# A nanobody against the helices of a MarR regulator

How does a binder hold a surface where hydrocarbon, charge and exposed backbone sit side by side? Oily side chains gain from being covered, but polar groups that give up water need a partner in return. That was the problem posed by our target, a MarR family DNA-binding transcriptional regulator from Propionispira.

The target sequence, possibly a single domain: MHQLYQTTRAISKNLNYLLGEYGIFSSEWTILKMIKEKGNMSQVALSSYLNIEPAAISKSLVKLEKKGFIERKVGTDKREKNIYLTAIALEQYPDLIQIVAKHREQTLAALSQSQQQELIALLKTMYANTLAK

The starting nanobody: QVQLQESGGGLVQPGGSLRLSCAASGRTSNIALMSWFRQAPGKEREFVATALTSSSSTFYADSVQGRFTVSRDNAKNTVYLQMNSLKPEDTAVYYCAILVDLNPYNEKMYWGQGTQVTVSS

Predicted complex (target, then binder):
Amino acid sequence: MHQLYQTTRAISKNLNYLLGEYGIFSSEWTILKMIKEKGNMSQVALSSYLNIEPAAISKSLVKLEKKGFIERKVGTDKREKNIYLTAIALEQYPDLIQIVAKHREQTLAALSQSQQQELIALLKTMYANTLAK
Amino acid sequence: QVQLQESGGGLVQPGGSLRLSCAASGRTSNIALMSWFRQAPGKEREFVATALTSSSSTFYADSVQGRFTVSRDNAKNTVYLQMNSLKPEDTAVYYCAILVDLNPYNEKMYWGQGTQVTVSS
């Protein structure tokens, strides 16, 4: 278990360092990517889709909004605000996607495709055990 | 929505065998794995066995390794647990569970209602 926590923290720290030139953390990148790929969505939908606690999503959205990367607009349902990428975020997105892609390639270096598939299977098995309570 | 129906439980003597079945119905695409769990009276639910859908890989709890075998019948959307050399300590309600990939970031576990296995002389 200790090695898993160390690995996860190291991956996130390295990605945060690379994204730092753009003023973005790895958790914030996940939100930007989701909106770019799936289109605009509410905070509730983001929290549900990403399986992230509402408080953590709220903190990330506040930071992204302050940085000018997202905006909130009332959709056709006036009771619900959707989250949109700004022009600034869209202009920077190609660079961000390349940074993340290279980071993932380096992190997975020396692992074969079969080793990556086995790792996924082991992690899914562990995850299922945590849901068994 | 997925529904799970377990069957095959019952009363058996020590050293005996039982075969549990779990049939999945409803939205059964994107099943990542199928698992068996058990819960004895007054104890927490514990892992028994897992079969992956993407490979022939299986995993077992140490307490059942070599005695229990998990398998799948893809044509029937059914997972089986062959239980041999049963011991009184195997007495529990056995639950079928499946893990479904909802999207790349989220997964959901579905549970059967359970089937009683009692090992007693």

Every structure and binding outcome here came from computation, and none was measured in an assay. Residues were numbered sequentially along each chain, without an antibody scheme. Each candidate was a mutated nanobody, compared with the best design so far, the baseline.

## Around the target's Lys124

We begin with E107L. In the nanobody's CDR3, Glu107 formed a salt bridge with the target's Lys124 and lay against Tyr127. The candidate was predicted to bind better and became the baseline. Leu107 rested on both residues, and the nanobody's Leu33 gained contact with Thr125. Lysine has a long hydrocarbon stem, and with the nanobody's Asp101 already pairing its charge, covering that stem probably mattered more than a second acid.

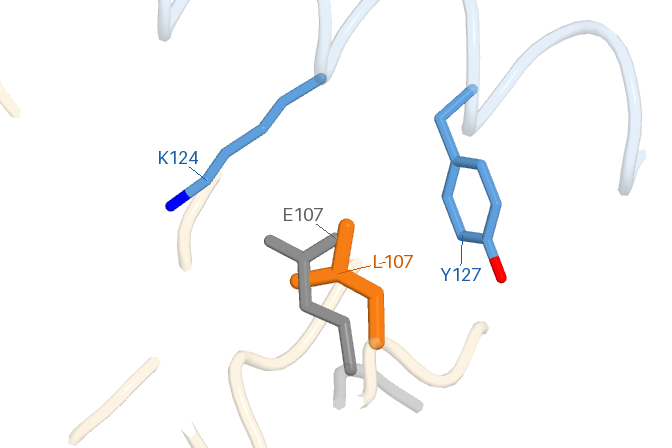
E107L beside Lys124 and Tyr127, with the old side chain gray, the new one orange and target residues blue. In every panel, a dashed line is a polar contact in that particular model; the text follows the consensus of the predictions, so the two can differ.

Next came L33G/F59L/D101G/P104Q. Leu33 in CDR1 covered the target's Lys124, Thr125 and Ala128, Phe59 in CDR2 met Leu122, Asp101 paired with Lys124, and Pro104 grazed Tyr49. Predicted binding was far weaker, with no reliable placement. The glycines removed both packing and charge around the lysine, a plausible but unisolated cause.

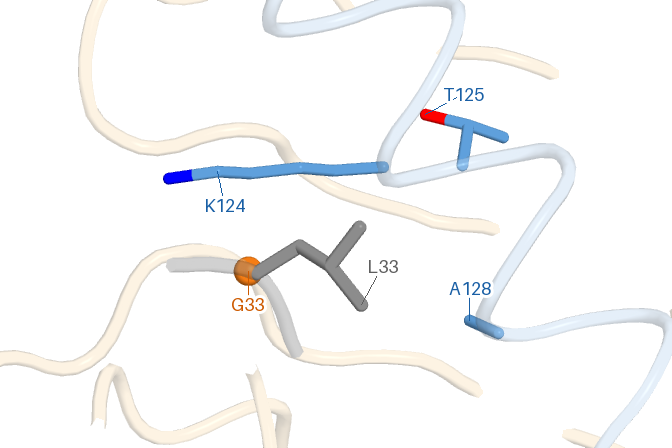
L33G near Lys124, Thr125 and Ala128, with the variant laid onto the earlier pose.

## CDR2, CDR3 and the helix they share

S57H changed a CDR2 serine that had no lasting contact with the target. Predicted binding was essentially unchanged, so the baseline stayed. The histidine only brushed the target's Glu118, apparently too little to matter.

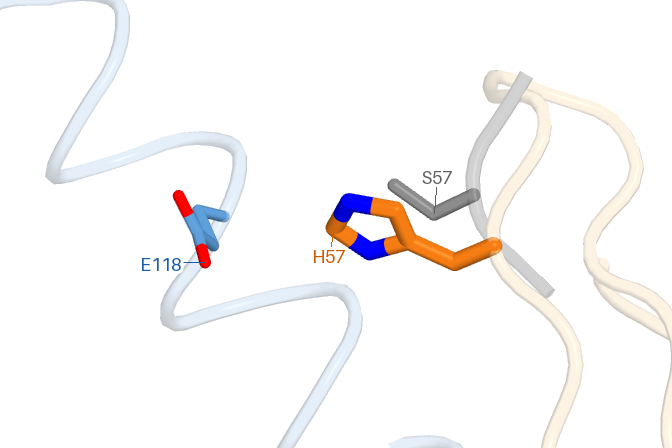
S57H beside the target's Glu118.

That mutation returned in A32S/S57H/D101E/M109L. Ala32 skimmed the target's Lys124, Ser57 was free, Asp101 held the salt bridge, and Met109 lay on Ala128 and Leu131. This combination was expected to enhance affinity, and all four mutations were carried forward.

Ser32 now hydrogen-bonded to Lys124, the longer Glu101 kept the bridge, His57 met Gln117, Glu118 and Ala121, and Leu109 covered Leu131 and Ala132. The nanobody's Thr50 and Phe59 gained packing along the helix, while Leu33, Leu99 and Leu107 lost some. Broader coverage may explain the gain, but no single mutation could be credited.

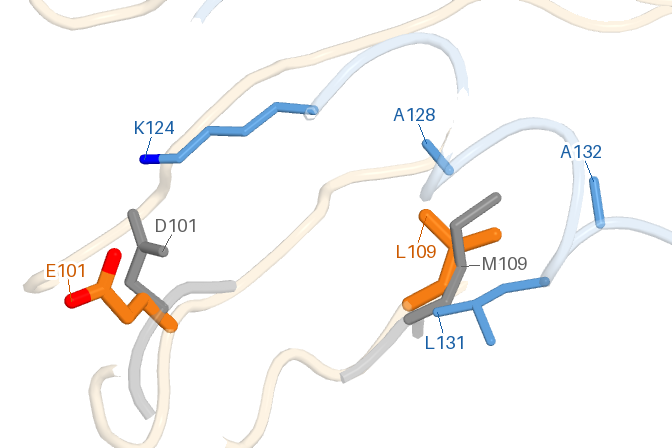
M109L and D101E with the target's Lys124, Ala128, Leu131 and Ala132.

In L52F/L99R/N103D, the original Leu52 touched the target's Ala121, Leu99 touched Tyr127, and Asn103 hydrogen-bonded to the backbone of Tyr49. The candidate was much less likely to bind, by the model, and had no dependable pose. Arginine may have been unwelcome near Lys124, and aspartate cannot donate a hydrogen bond as asparagine can.

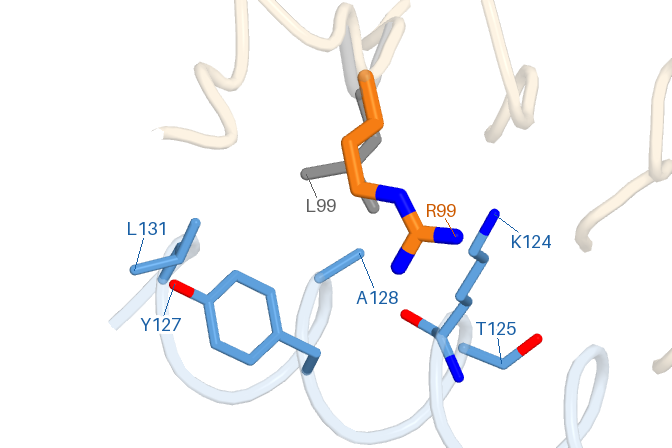
L99R near Lys124, Thr125, Tyr127, Ala128 and Leu131, with the variant laid onto the earlier pose.

## Phe59 and the CDR3 asparagines

Consider F59N/N106R/L109N. Phe59 spanned the target's Ala121, Leu122 and Thr125, Asn106 bonded to the backbone of Ser48 and Tyr49 beside Asn51, and Leu109 covered Leu131 and Ala132. It was predicted to bind far worse. Asn59 made no consistent contact, and Asn109 kept only Leu131. Arg106 retained the Ser48 bond and traded the Tyr49 bond for one to Asn51, while the nanobody's Thr50 and His57 lost packing. Small polar amides were probably poor covers for the helix's oily patches.

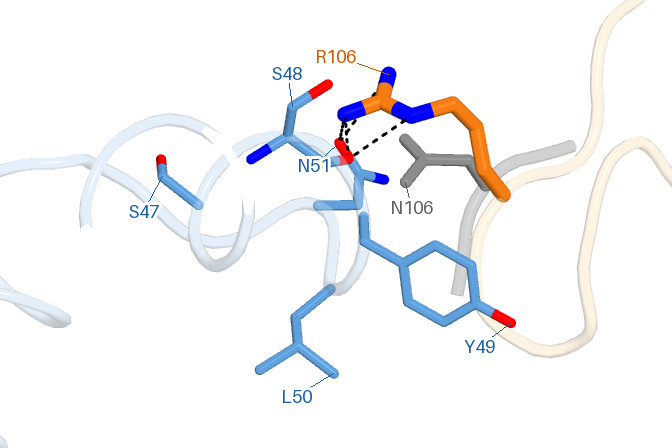
N106R beside the target's Ser47, Ser48, Tyr49, Leu50 and Asn51.

F59L/N103I/P104V altered the same phenylalanine and two CDR3 residues at the target's Tyr49: Asn103, bonded to its backbone, and Pro104, just reaching it. Predicted binding fell sharply, and no trustworthy complex emerged. Isoleucine has no side-chain group for hydrogen bonding, and losing proline may have loosened the loop.

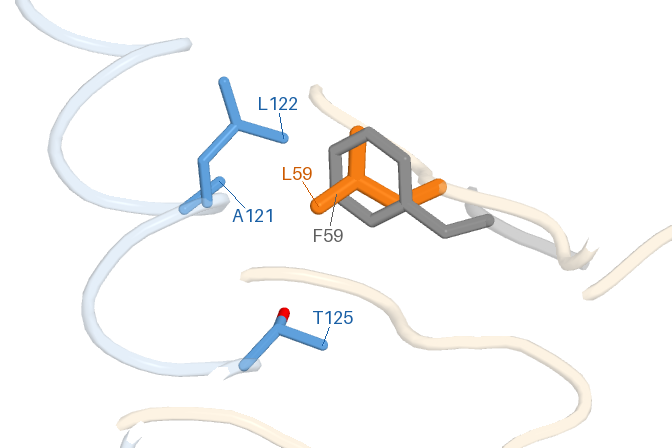
F59L with the target's Ala121, Leu122 and Thr125.

Then came S32R/F59L/L99F/N103W. Ser32 bonded to the target's Lys124, Phe59 lay along the helix, Leu99 met Tyr127, and Asn103 held Tyr49. These changes were expected to reduce affinity greatly, and the model could not place the nanobody with confidence. Three enlarged side chains might have crowded the interface, one of them bringing positive charge toward the lysine.

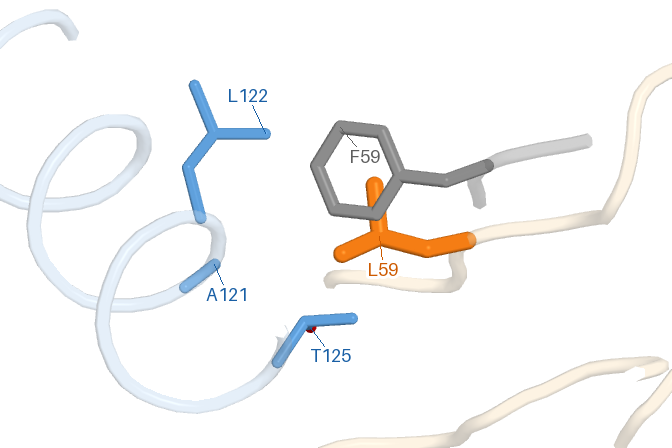
F59L near the target's Ala121, Leu122 and Thr125.

## CDR1 and CDR3 across the site

S32Y/L33S/N103I/P104K replaced Ser32 at the target's Lys124, Leu33 over Lys124 and Ala128, and Asn103 and Pro104 at Tyr49. Binding was predicted to be much weaker, with no convincing pose. Disturbing both parts of the site at once may have left too little to hold on with.

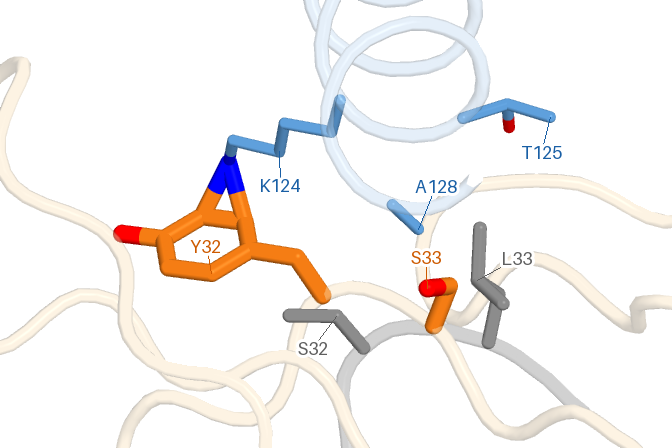
S32Y and L33S near the target's Lys124, Thr125 and Ala128.

L99F/N106Q/L107T changed two leucines resting on the target's Tyr127 and the asparagine bonded to Ser48 and Tyr49. The candidate was less likely to bind, by the model. Phe99 shifted to Ala128 and Leu131, Thr107 met Tyr127 and Leu131, and the longer Gln106 lost the Tyr49 bond. The nanobody's Ser32 also let go of Lys124, and its Thr50 of Thr125. The new packing apparently did not repay those losses.

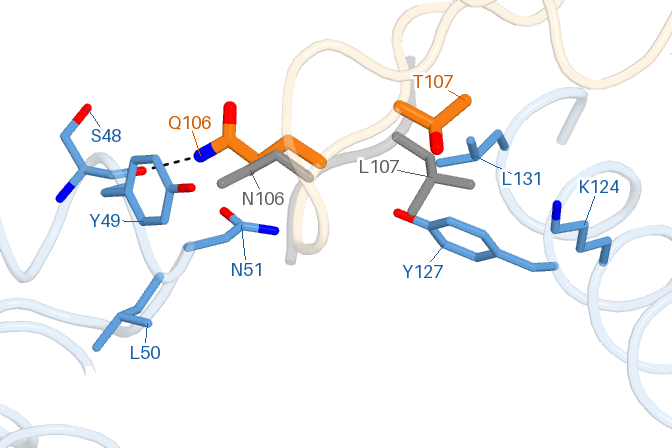
N106Q and L107T with the target's Ser48, Tyr49, Leu50, Asn51, Lys124, Tyr127 and Leu131.

With L33F/L52G/L99F/Y105K, three leucines left their places at the target's Lys124 and Ala128, Ala121, and Tyr127, respectively. Tyr105 had nestled among Thr30, Met34, Tyr49 and Leu50. The candidate was predicted to bind far worse, and its position was uncertain. A flexible, charged lysine seemed ill suited to that largely nonpolar patch, though the other mutations could have contributed.

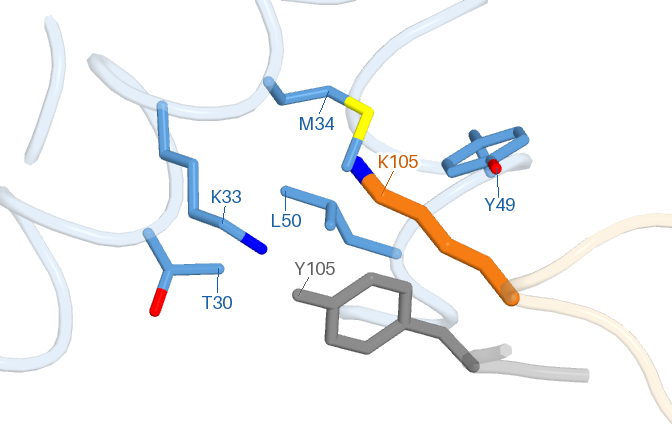
Y105K near Thr30, Lys33, Met34, Tyr49 and Leu50, with the variant laid onto the earlier pose.

## The rim and the central helix

N30G/L52A/K108E involved the nanobody's Asn30 and Lys108, neither in regular contact, and Leu52, which leaned on the target's Ala121. Predicted binding was stronger, making this the new baseline. Gly30 and Glu108 stayed free, and Ala52 hardly reached Ala121. The nanobody's Leu33 regained Thr125, and Leu99 and Leu107 regained Lys124, while His57 and Phe59 gave up some packing. The mutated residues' own contacts did not explain the gain, though a subtle reseating might.

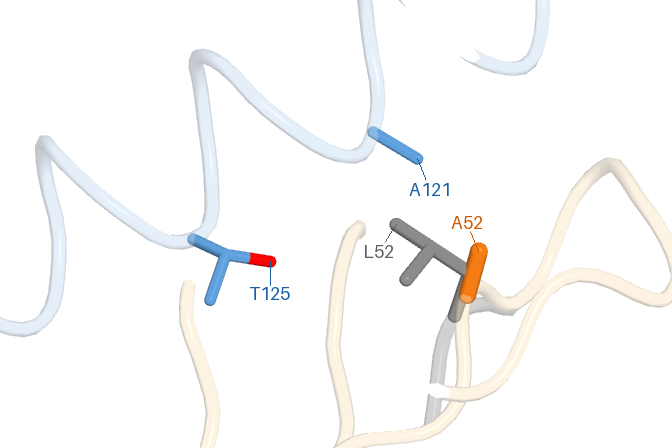
L52A beside the target's Ala121 and Thr125.

L33Y/L107R/L109F exchanged leucines lying on the target's Lys124 and Thr125, Lys124 and Tyr127, and Ala128, Leu131 and Ala132, respectively. A large reduction in affinity was expected, and no credible pose was found. The rings may have been too bulky, and arginine may have repelled Lys124.

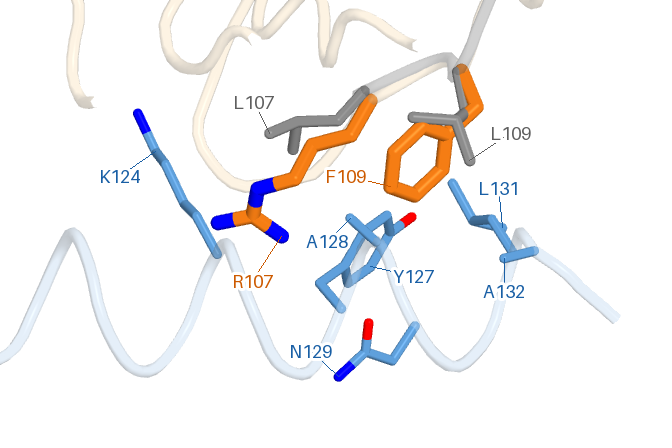
L107R and L109F near Lys124, Tyr127, Ala128, Asn129, Leu131 and Ala132, with the variant laid onto the earlier pose.

## Lys124 and its flanks

E101Q neutralized the glutamate bridged to the target's Lys124. It was predicted to bind worse. Gln101 still hydrogen-bonded to the lysine, but the nanobody's Leu107 slipped off it and Asn103 lost its Tyr49 bond. Because the two side chains are so similar in shape, charge itself probably mattered here.

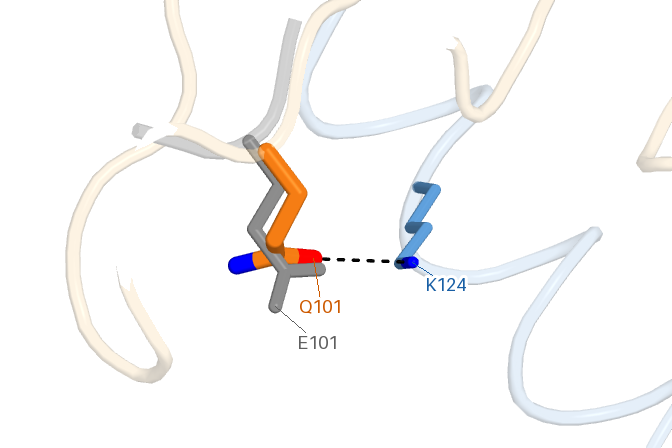
E101Q beside the target's Lys124.

In H57S/N103G/L109M, His57 had touched the target's Gln117 and Glu118, Asn103 held Tyr49, and Leu109 covered Ala128, Leu131 and Ala132. Predicted binding weakened. Ser57 only grazed the helix, Gly103 lost contact, and Met109 missed Ala132. The nanobody's Tyr105, Asn106 and Leu107 also shed packing, suggesting a looser CDR3.

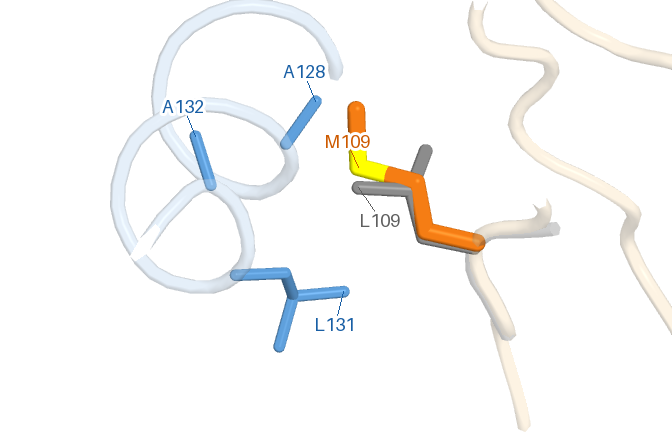
L109M with the target's Ala128, Leu131 and Ala132.

L107E restored the original glutamate where leucine lay on the target's Lys124 and Tyr127. This was expected to reduce affinity. The salt bridge returned and the Tyr127 contact remained, but the nanobody's Ser32 lost its bond to Lys124. Perhaps a second acid competed with the lysine's other partners.

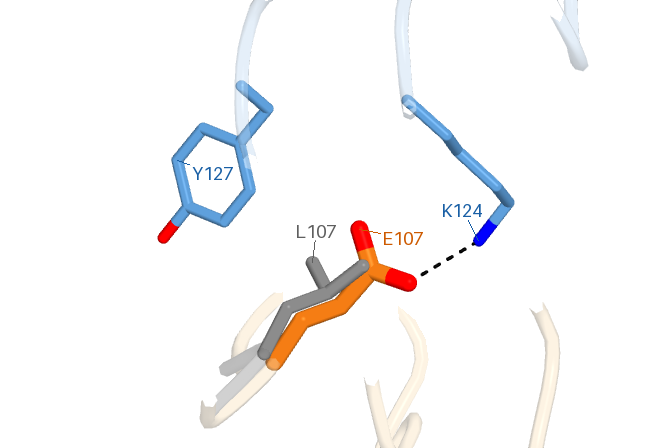
L107E beside the target's Lys124 and Tyr127.

## What the surface asked for

The best design overall was the N30G/L52A/K108E candidate, which also carried E107L and A32S/S57H/D101E/M109L. It was predicted to bind far better than the starting nanobody, with moderate confidence in the modelled interface.

Its sequence: QVQLQESGGGLVQPGGSLRLSCAASGRTSGISLMSWFRQAPGKEREFVATAATSSSHTFYADSVQGRFTVSRDNAKNTVYLQMNSLKPEDTAVYYCAILVELNPYNLELYWGQGTQVTVSS

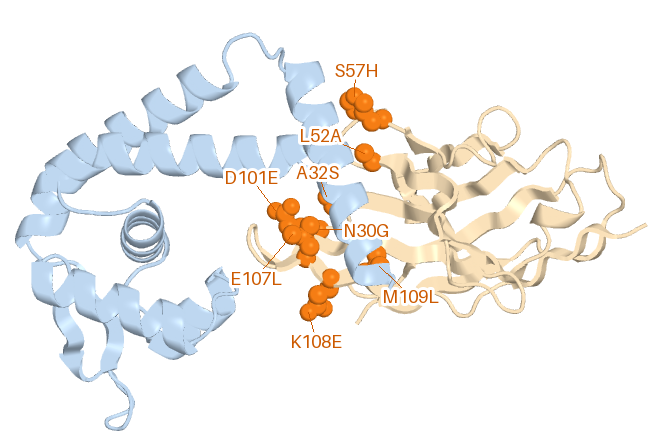
The final complex, with the target pale blue, the binder pale orange and side chains that differ from the start as orange spheres.

The predictions favored surrounding the target's Lys124 with one acid at nanobody position 101, a small hydroxyl at 32, and leucines at 33, 99 and 107. Single mutations supported the charge at 101 and leucine over glutamate at 107. The other preferences rested on combined mutations and modelled contacts.

Along that helix, the favored design used the nanobody's His57 at the edge, Phe59 over Ala121 and Leu122, and Leu109 over Ala128, Leu131 and Ala132, which framework Phe37 and Trp111 also touched. Around the target's Tyr49, it kept Tyr105 for packing and short amides at 103 and 106 for backbone hydrogen bonds.

The predictions argued against positive charge or a second acid beside Lys124, bulky rings in place of the contacting leucines, small or polar residues over the oily patches, and giving up the asparagines that held the target's backbone.